The target is 5-formyltetrahydrofolate cyclo-ligase from Ligilactobacillus, an enzyme of folate metabolism, and the binder is a 66-residue minibinder.

Target sequence: MEKKQIRQVQLQKLGQAANSWAKTAQELDLYQQLLQTPEWQAAQSVGLVLSEKVEIDTKPLILAAQSQGKKVGVPKTYPDFQMEFIYLEKTTEIIRTKFGVLEPKDGQIIPKDQLDLIIVPGLLFTKQGDRVSFGGGFYDRYLQDYPGHTIALAEDLRLTNQIIWPVETTDIQIHKILTVGD

Starting binder: SEEEVLKEMAEIFVERLKAKGVDYPSDDDNSEVSPLFRALKRFLSAIFGENFDDISLEELLRLAEQ

This is the structural model for those sequences.
């Protein structure tokens, strides 16, 4: 099955669950687990998306990071599939791009070697760190030479035990996948 | 400050409840909200490194409404 087809099916499943109590409960469990990891506790800077709709809601994590004195970087896209993390401050203006994605209008780039931890978004994960992205390959390209830690949060609908998509040599495995406990 | 973080967190939680059509949930009934409130308290405890078991849902709702 092609990744495009897998994304379409997964987006529909995630959309049906987006406002459920079950998803909210799993998000809160995953947040608590994340904050207990040594990677989060040690991080002085964390990369987090400005989440929307079917994504794991990152607003509580952004607030948690800032309350703990951590810098939060949020992604901004550039031409040629480039991505950087912009330091999110109270003065940061958030815009919606022509592709419908929220990002900072401008701001200070947090260099890769100063970004301690990235919470990587995705539509589907395995416990082994495999990921199906929303498309575009921005994170796979960014992570090729990223020296920090990567963690993803996978509620039940976002987790699979089997890779049913083609794995490409440019696909980057996520270092740690947090899942809802049994 | 801790109070400001609690207020913002309460606002986020209340907005999720309103999206489900619940205006004023109770933490002492068998509703779907009780497990969520317990999970929220564990998350708050993880943020601050201190116990939040004693905070009431009513306190959080008051903070969100300020």
């Amino acid at each position: 099955m092609e990744k495009k087809q897998i994304r379409q099916v997964q987006l529909q499943k995630l959309g049906q669950a987006a406002n459920s109590w079950a998803k909210t409960a799993q998000e809160l469990d995953l947040y608590q687990q994340l904050l207990q990891t040594p990677e989060w506790q040690a991080a002085q800077s964390v990369g987090l998306v400005l989440s929307e709709k079917v994504e794991i809601d990152t607003k509580p994590l952004i607030l948690a990071a800032q309350s703990q004195g951590k810098k939060v970087g949020v992604p901004k896209t550039y031409p040629d599939f480039q991505m950087e993390f912009i330091y999110l401050e109270k003065t940061t203006e958030i815009i919606r791009t022509k592709f419908g994605v929220l990002e900072p209008k401008d701001g200070q780039i947090i260099p890769k070697d100063q970004l301690d931890l990235i919470i990587v978004p995705g539509l589907l994960f395995t416990k082994q760190g495999d990921r199906v992205s929303f498309g575009g390959g921005f994170y796979d390209r960014y992570l090729q030479d990223y020296p920090g830690h990567t963690i993803a949060l996978a509620e039940d609908l976002r987790l699979t035990n089997q890779i049913i998509w083609p794995v490409e040599t440019t696909d980057i495995q996520i270092h740690k996948i947090l899942t809802v406990g049994d | 400050s801790e109070e400001e973080v609690l207020k913002e967190m309460a606002e986020i939680f209340v907005e999720r409840l309103k999206a489900k059509g619940v205006d004023y949930p109770s933490d002492d009934d068998n509703s779907e909200v009780s497990p969520l409130f317990r999970a929220l308290k564990r998350f708050l405890s993880a943020i601050f490194g201190e116990n939040f078991d004693d905070i009431s849902l009513e306190e959080l709702l008051r903070l969100a409404e300020q």

The site is mostly helical, covering target residues from Asn19 to Gln36 and from Asp57 to Gln68, and the binder meets it with its first two helices. Every structure and binding effect here comes from a prediction model's assessment of the interface, with nothing measured. Each candidate mutates the parent, the best binder so far.

What does Lys20Arg do? In the binder's first helix, Lys20 lies against target Asn19 and Trp21 and hydrogen bonds to the Asn19 backbone.

Prediction: Computed binding is about level, and the parent stays. Arginine keeps only the Trp21 contact, so the link to Asn19 appears to matter little.

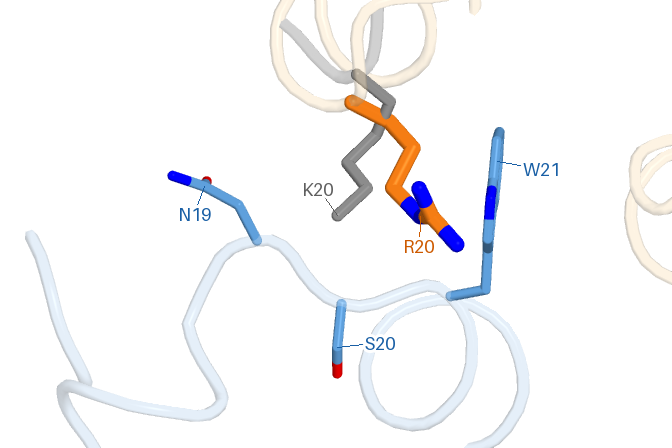
Lys20Arg beside target Asn19, Ser20 and Trp21, with the old side chain gray, the new one orange and target residues blue. Dashes in these pictures mark polar contacts in a single prediction; the description keeps to bonds found in a majority of the models.

How does Arg16Phe fare? Arg16, in the first helix, touches target Thr24, forms salt bridges with Glu27 and Asp57, and hydrogen bonds to Tyr31.

Prediction: The candidate is far less likely to bind, by the model, and is dropped. No reliable pose emerges. A nonpolar ring probably leaves these polar target groups without a partner.

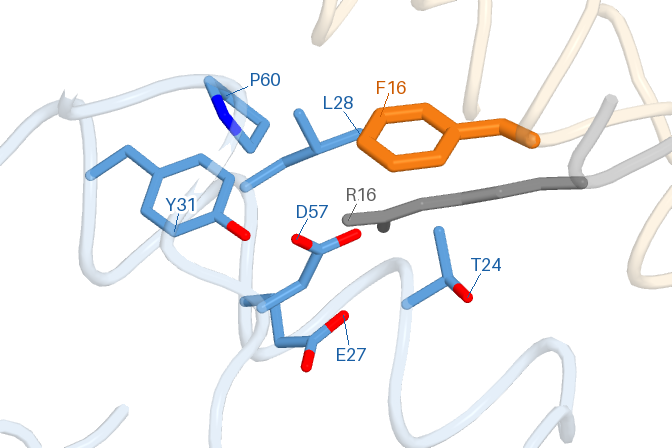
Arg16Phe with target Thr24, Glu27, Tyr31 and Asp57.

What about Ala39Trp, in the second helix, where the alanine rests on target Leu28?

Prediction: It underperforms in silico, so alanine stays. Tryptophan reaches target Leu28 and Asp29, but binder Leu40, Phe43 and Ala46 lose their contacts with target Leu28, Ala64 and Leu35, respectively. The bulky ring may prop the helix away from the surface.

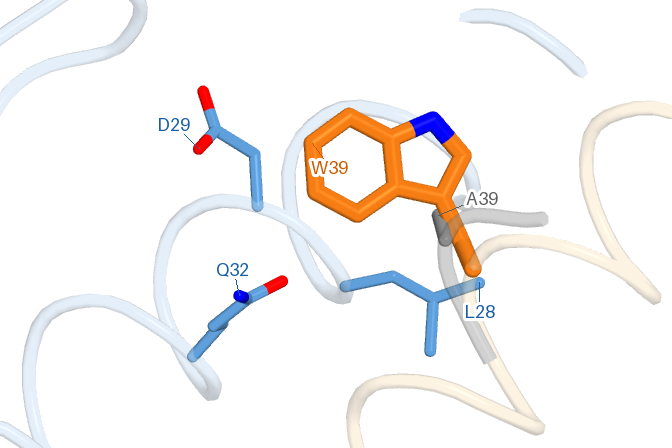
Ala39Trp near target Leu28, Asp29 and Gln32.

What happens with Ala39Lys, which replaces the same alanine on target Leu28?

Prediction: The modelled interaction gets stronger, and this candidate becomes the parent. Lysine lies along target Ala25, Leu28 and Asp29 and forms a salt bridge with Asp29. It likely suits the spot because its flexible carbon chain covers nonpolar surface while its charged tip reaches the acid.

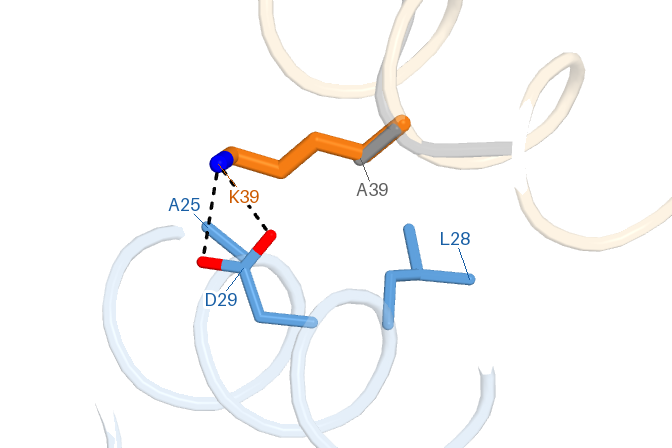
Ala39Lys with target Ala25, Leu28 and Asp29.

What follows from Lys20Gly? In this parent, Lys20 touches target Ser20 and Trp21 and hydrogen bonds to the backbone of Asn19.

Prediction: The candidate is predicted to bind better and takes over as parent. Glycine only grazes target Asn19 and Trp21, but binder Leu17 gains a backbone hydrogen bond to Trp21 and binder Ala19 meets Asn19. Removing a long, charged side chain may let the end of the helix settle, although binder Arg16 now sits near a like charge, target Lys23.

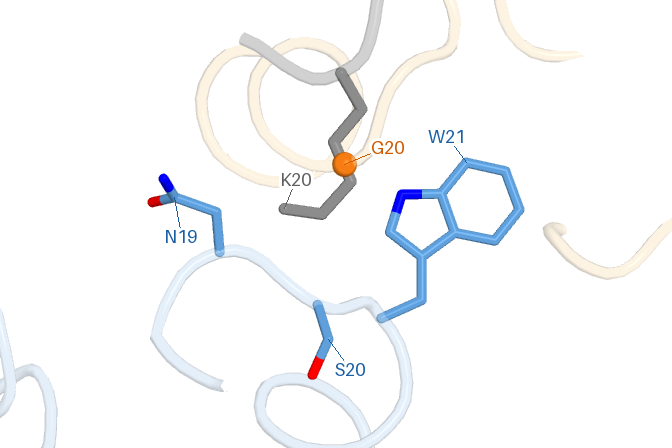
Lys20Gly beside target Asn19, Ser20 and Trp21.

How does Arg16Lys compare? Arg16 now hydrogen bonds to target Thr24 and pairs with Glu27 and Asp57, close to Lys23.

Prediction: The modelled interaction hardly changes, and arginine is retained. Lysine loses the hydrogen bond but still touches Thr24 and bridges to both acids, which suggests that arginine's particular shape is dispensable.

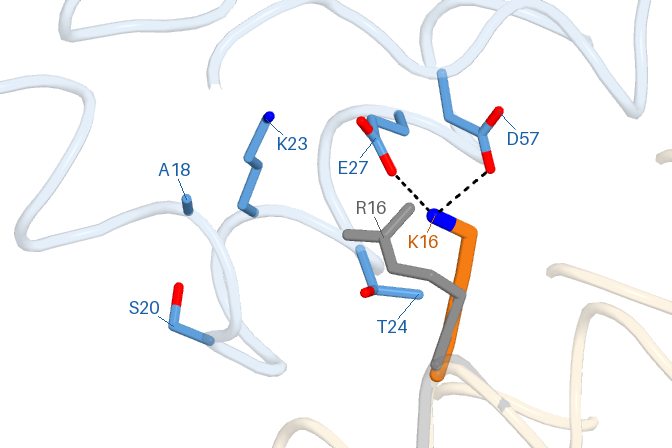
Arg16Lys among target Lys23, Thr24, Glu27 and Asp57.

What is the effect of Ala46Trp? This alanine, in the second helix, sits against target Leu35.

Prediction: Computed binding goes down, and the mutation is discarded. Tryptophan contacts target Gln36 instead. Binder Phe43 loses target Leu35 and Ala64, and binder Ile47 loses its backbone hydrogen bond to Gln68. New contacts from binder Met9 and Phe13 apparently do not compensate for a ring too large for this spot.

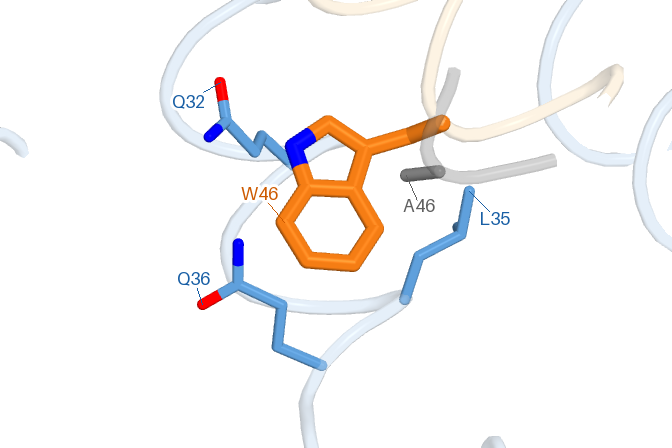
Ala46Trp with target Gln32, Leu35 and Gln36.

What does Met9Glu do, given that this first-helix methionine lies on target Pro60 and Leu63?

Prediction: The candidate is predicted to bind far worse, so methionine remains. The model cannot place the binder with confidence. The likely cause is the cost of pressing a carboxylate, which prefers water, onto a hydrophobic patch.

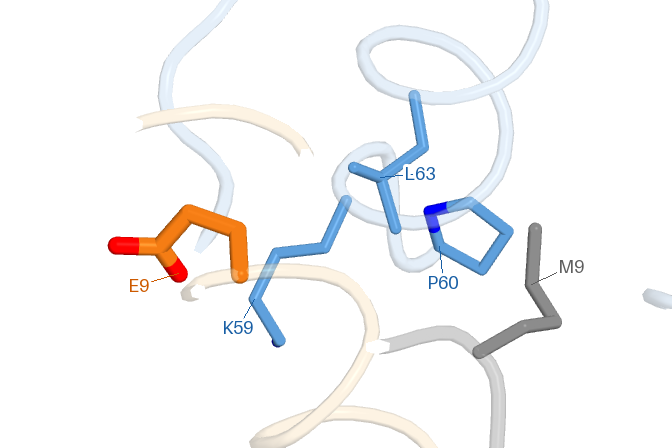
Met9Glu laid onto the parent's pose, near target Lys59, Pro60 and Leu63.

What comes of Gly20Leu? The parent's glycine makes only slight contact with target Asn19 and Trp21.

Prediction: This candidate outperforms the parent in silico and replaces it. Leucine nestles against target Ser20, Trp21 and Thr24, and binder Leu36 gains target Leu28. The backbone bond from Leu17 and the contact from Ala19 disappear, as does the close approach of Arg16 to target Lys23. Leucine plausibly adds nonpolar packing that glycine cannot, without the charge of lysine or arginine.

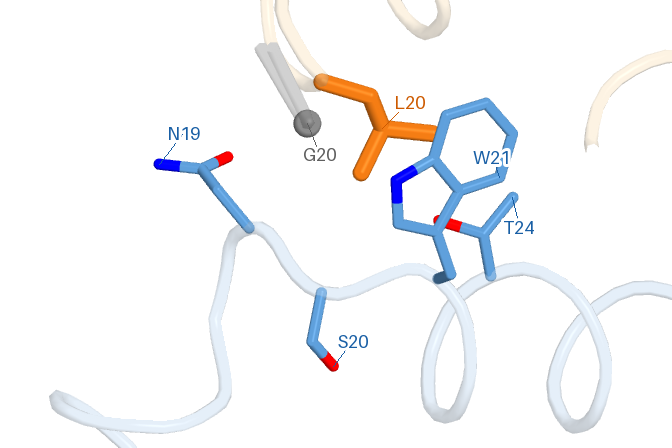
Gly20Leu with target Asn19, Ser20, Trp21 and Thr24.

How does Lys39Val turn out? Lys39 spans target Ala25, Leu28 and Asp29, with a salt bridge to the last.

Prediction: The modelled interaction gets weaker, and lysine is kept. Valine touches only Leu28, though binder Glu32 gains a hydrogen bond to target Trp21. As with alanine and tryptophan, the missing charge pair with Asp29 is a likely handicap.

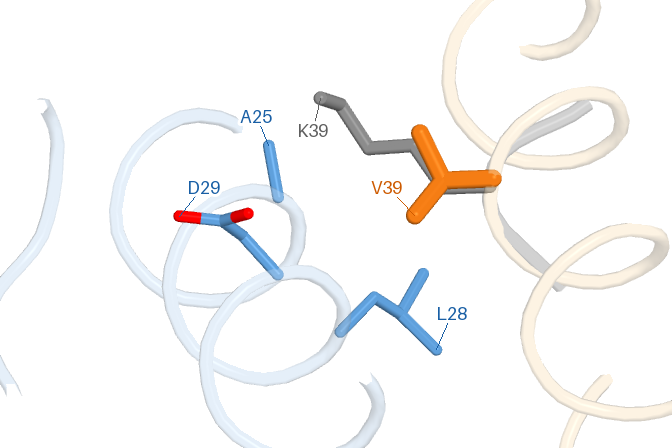
Lys39Val near target Ala25, Leu28 and Asp29.

What about Arg16Leu, replacing the arginine that hydrogen bonds to target Thr24 and bridges to Glu27 and Asp57?

Prediction: Computed binding goes down steeply, and the parent stands. The pose shifts, with leucine landing on target Pro60 and binder Val5 and Glu8 leaving target Leu63. Like phenylalanine, leucine offers the polar cluster nothing to bond with, which may be why the helix moves.

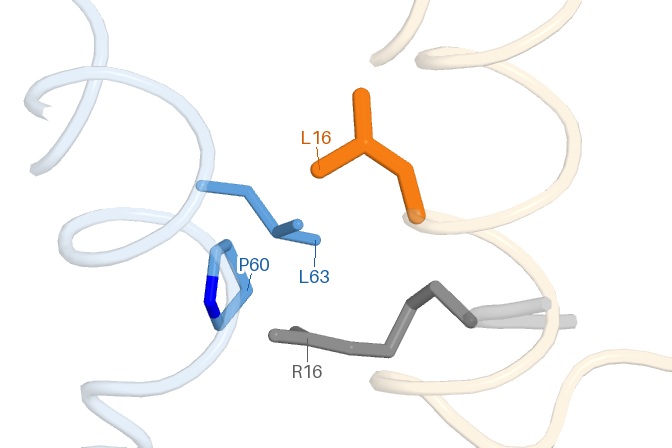
Arg16Leu with the old binder laid onto the new pose, near target Pro60 and Leu63.

What happens with Ser26Lys, at a binder loop position that has no consistent contact with the target?

Prediction: The candidate is about as likely to bind, by the model, and is not adopted. Lysine finds no lasting partner either, presumably being too far away. Binder Glu32 picks up a hydrogen bond to target Trp21, to no evident benefit.

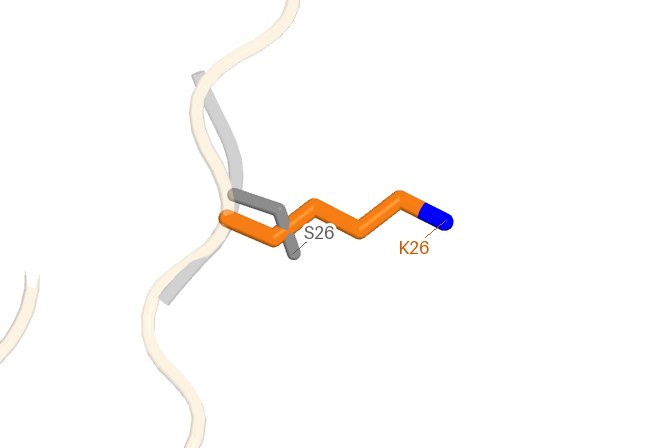
Ser26Lys, with no target residue close enough to be drawn.

How does Ala46Ser fare, at the alanine that rests on target Leu35?

Prediction: It matches the parent in silico, so alanine stays. Serine keeps Leu35 and adds hydrogen bonds to target Gln32 and Gln36, while binder Leu17 loses target Trp21. Small size seems to be what counts here, and the new bonds may merely replace bonds to water.

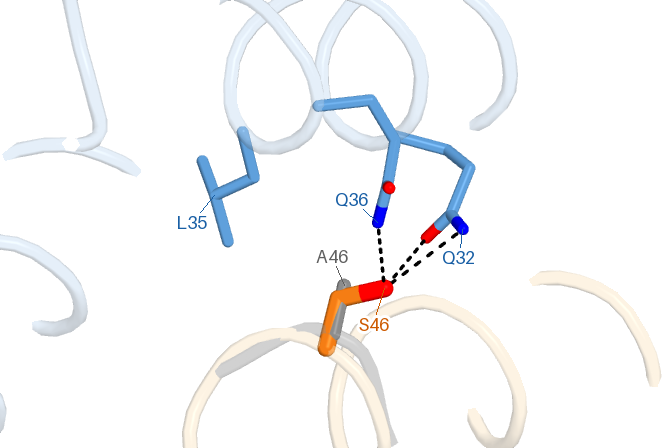
Ala46Ser with target Gln32, Leu35 and Gln36.

What does Ile47Val do? Ile47, in the second helix, contacts target Leu35 and Ala64, and its backbone hydrogen bonds to Gln68.

Prediction: Computed binding holds steady, and the parent is unchanged. Valine preserves all of these interactions, with some reshuffling of first-helix contacts. A slightly shorter branched side chain appears to be enough.

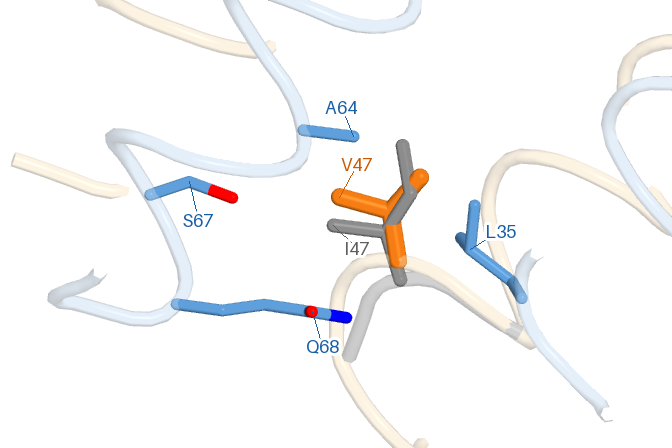
Ile47Val among target Leu35, Ala64, Ser67 and Gln68.

What is the effect of Arg42Lys? This second-helix arginine only brushes target Asp29 and Gln32.

Prediction: The candidate is predicted to bind about equally well and is set aside. Lysine just skims target Gln32. Exchanging one positive residue for another at the rim probably alters little.

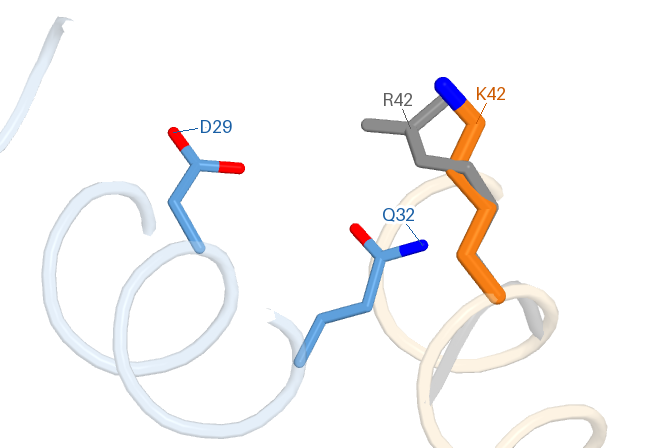
Arg42Lys near target Asp29 and Gln32.

What follows from Glu32Gln, where the binder's second-helix glutamate leans on target Trp21?

Prediction: The modelled interaction is much the same, and glutamate remains. Glutamine makes the same contact, suggesting that it does not depend on the negative charge.

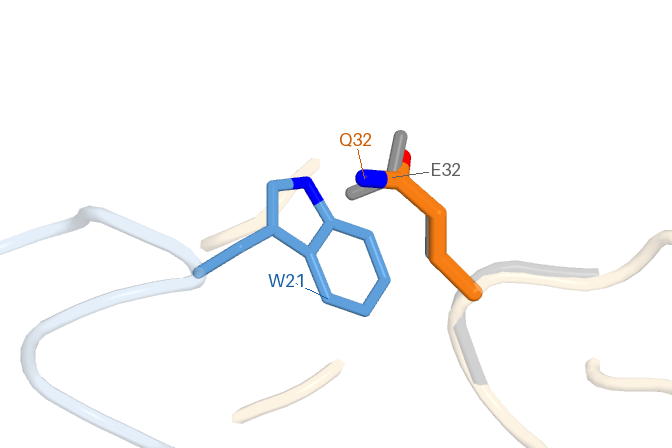
Glu32Gln beside target Trp21.

How does Arg16Gln compare? The parent's arginine has its hydrogen bond to target Thr24 and its salt bridges to Glu27 and Asp57.

Prediction: The two perform alike in silico, and arginine is kept. Glutamine gives up the salt bridges but retains the Thr24 hydrogen bond. Binder Ala19 and Leu20 gain target Asn19, while binder Leu17 loses Trp21. Since lysine and glutamine are tolerated and phenylalanine and leucine are not, the requirement seems to be polarity more than positive charge.

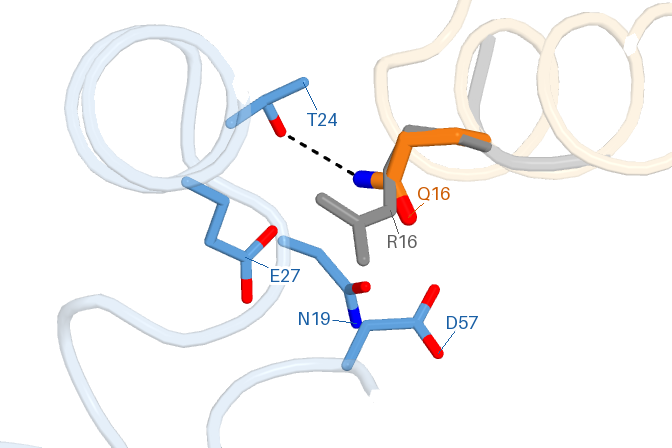
Arg16Gln with target Asn19, Thr24, Glu27 and Asp57.

What comes of Glu8Thr? Glu8, in the first helix, lies against target Leu63.

Prediction: Computed binding barely moves, so the parent stays. Threonine also touches Leu63, apparently serving as well as the longer acid. Binder Ile12 loses target Pro60 and binder Leu17 loses Trp21, without a clear cost.

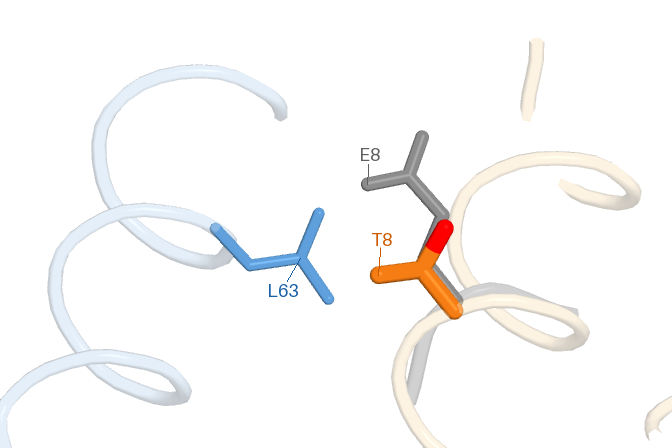
Glu8Thr beside target Leu63.

The best design overall is the Gly20Leu candidate, which carries Lys20Leu + Ala39Lys relative to the start. It is predicted to bind far better than the starting binder, and its modelled interface is confident.

Final binder: SEEEVLKEMAEIFVERLKALGVDYPSDDDNSEVSPLFRKLKRFLSAIFGENFDDISLEELLRLAEQ

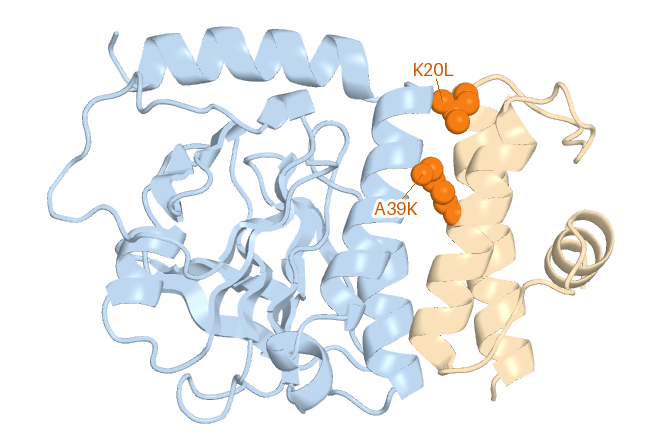
The whole final complex, with the target pale blue, the binder pale orange and the side chains that differ from the start as orange spheres.

What does this target want from a binder?

The predictions favor nonpolar cover for its hydrophobic surface. Binder Met9 lies on target Pro60 and Leu63, flanked by Val5 and Ile12, while binder Phe43 and Ile47 share target Leu35 and Ala64, with valine also adequate at 47. Around target Trp21, leucine is the best residue tried at binder position 20, alongside Leu17 and Leu36. Val5, Ile12, Leu17, Leu36 and Phe43 were never mutated, so their roles are inferred from contacts alone.

The target's acidic patches call for polar partners. The model prefers lysine at binder position 39, where it crosses target Leu28 to reach Asp29, and accepts arginine, lysine or glutamine at 16, facing target Thr24, Glu27 and Asp57. Position 46 does best with a small residue, alanine or serine, and the swaps tried at 8, 26, 32 and 42 make little difference.

The predictions argue most strongly against a hydrophobic residue at binder position 16 or an acid at 9. They also disfavor tryptophan at 39 or 46 and trading the lysine at 39 for a short nonpolar side chain.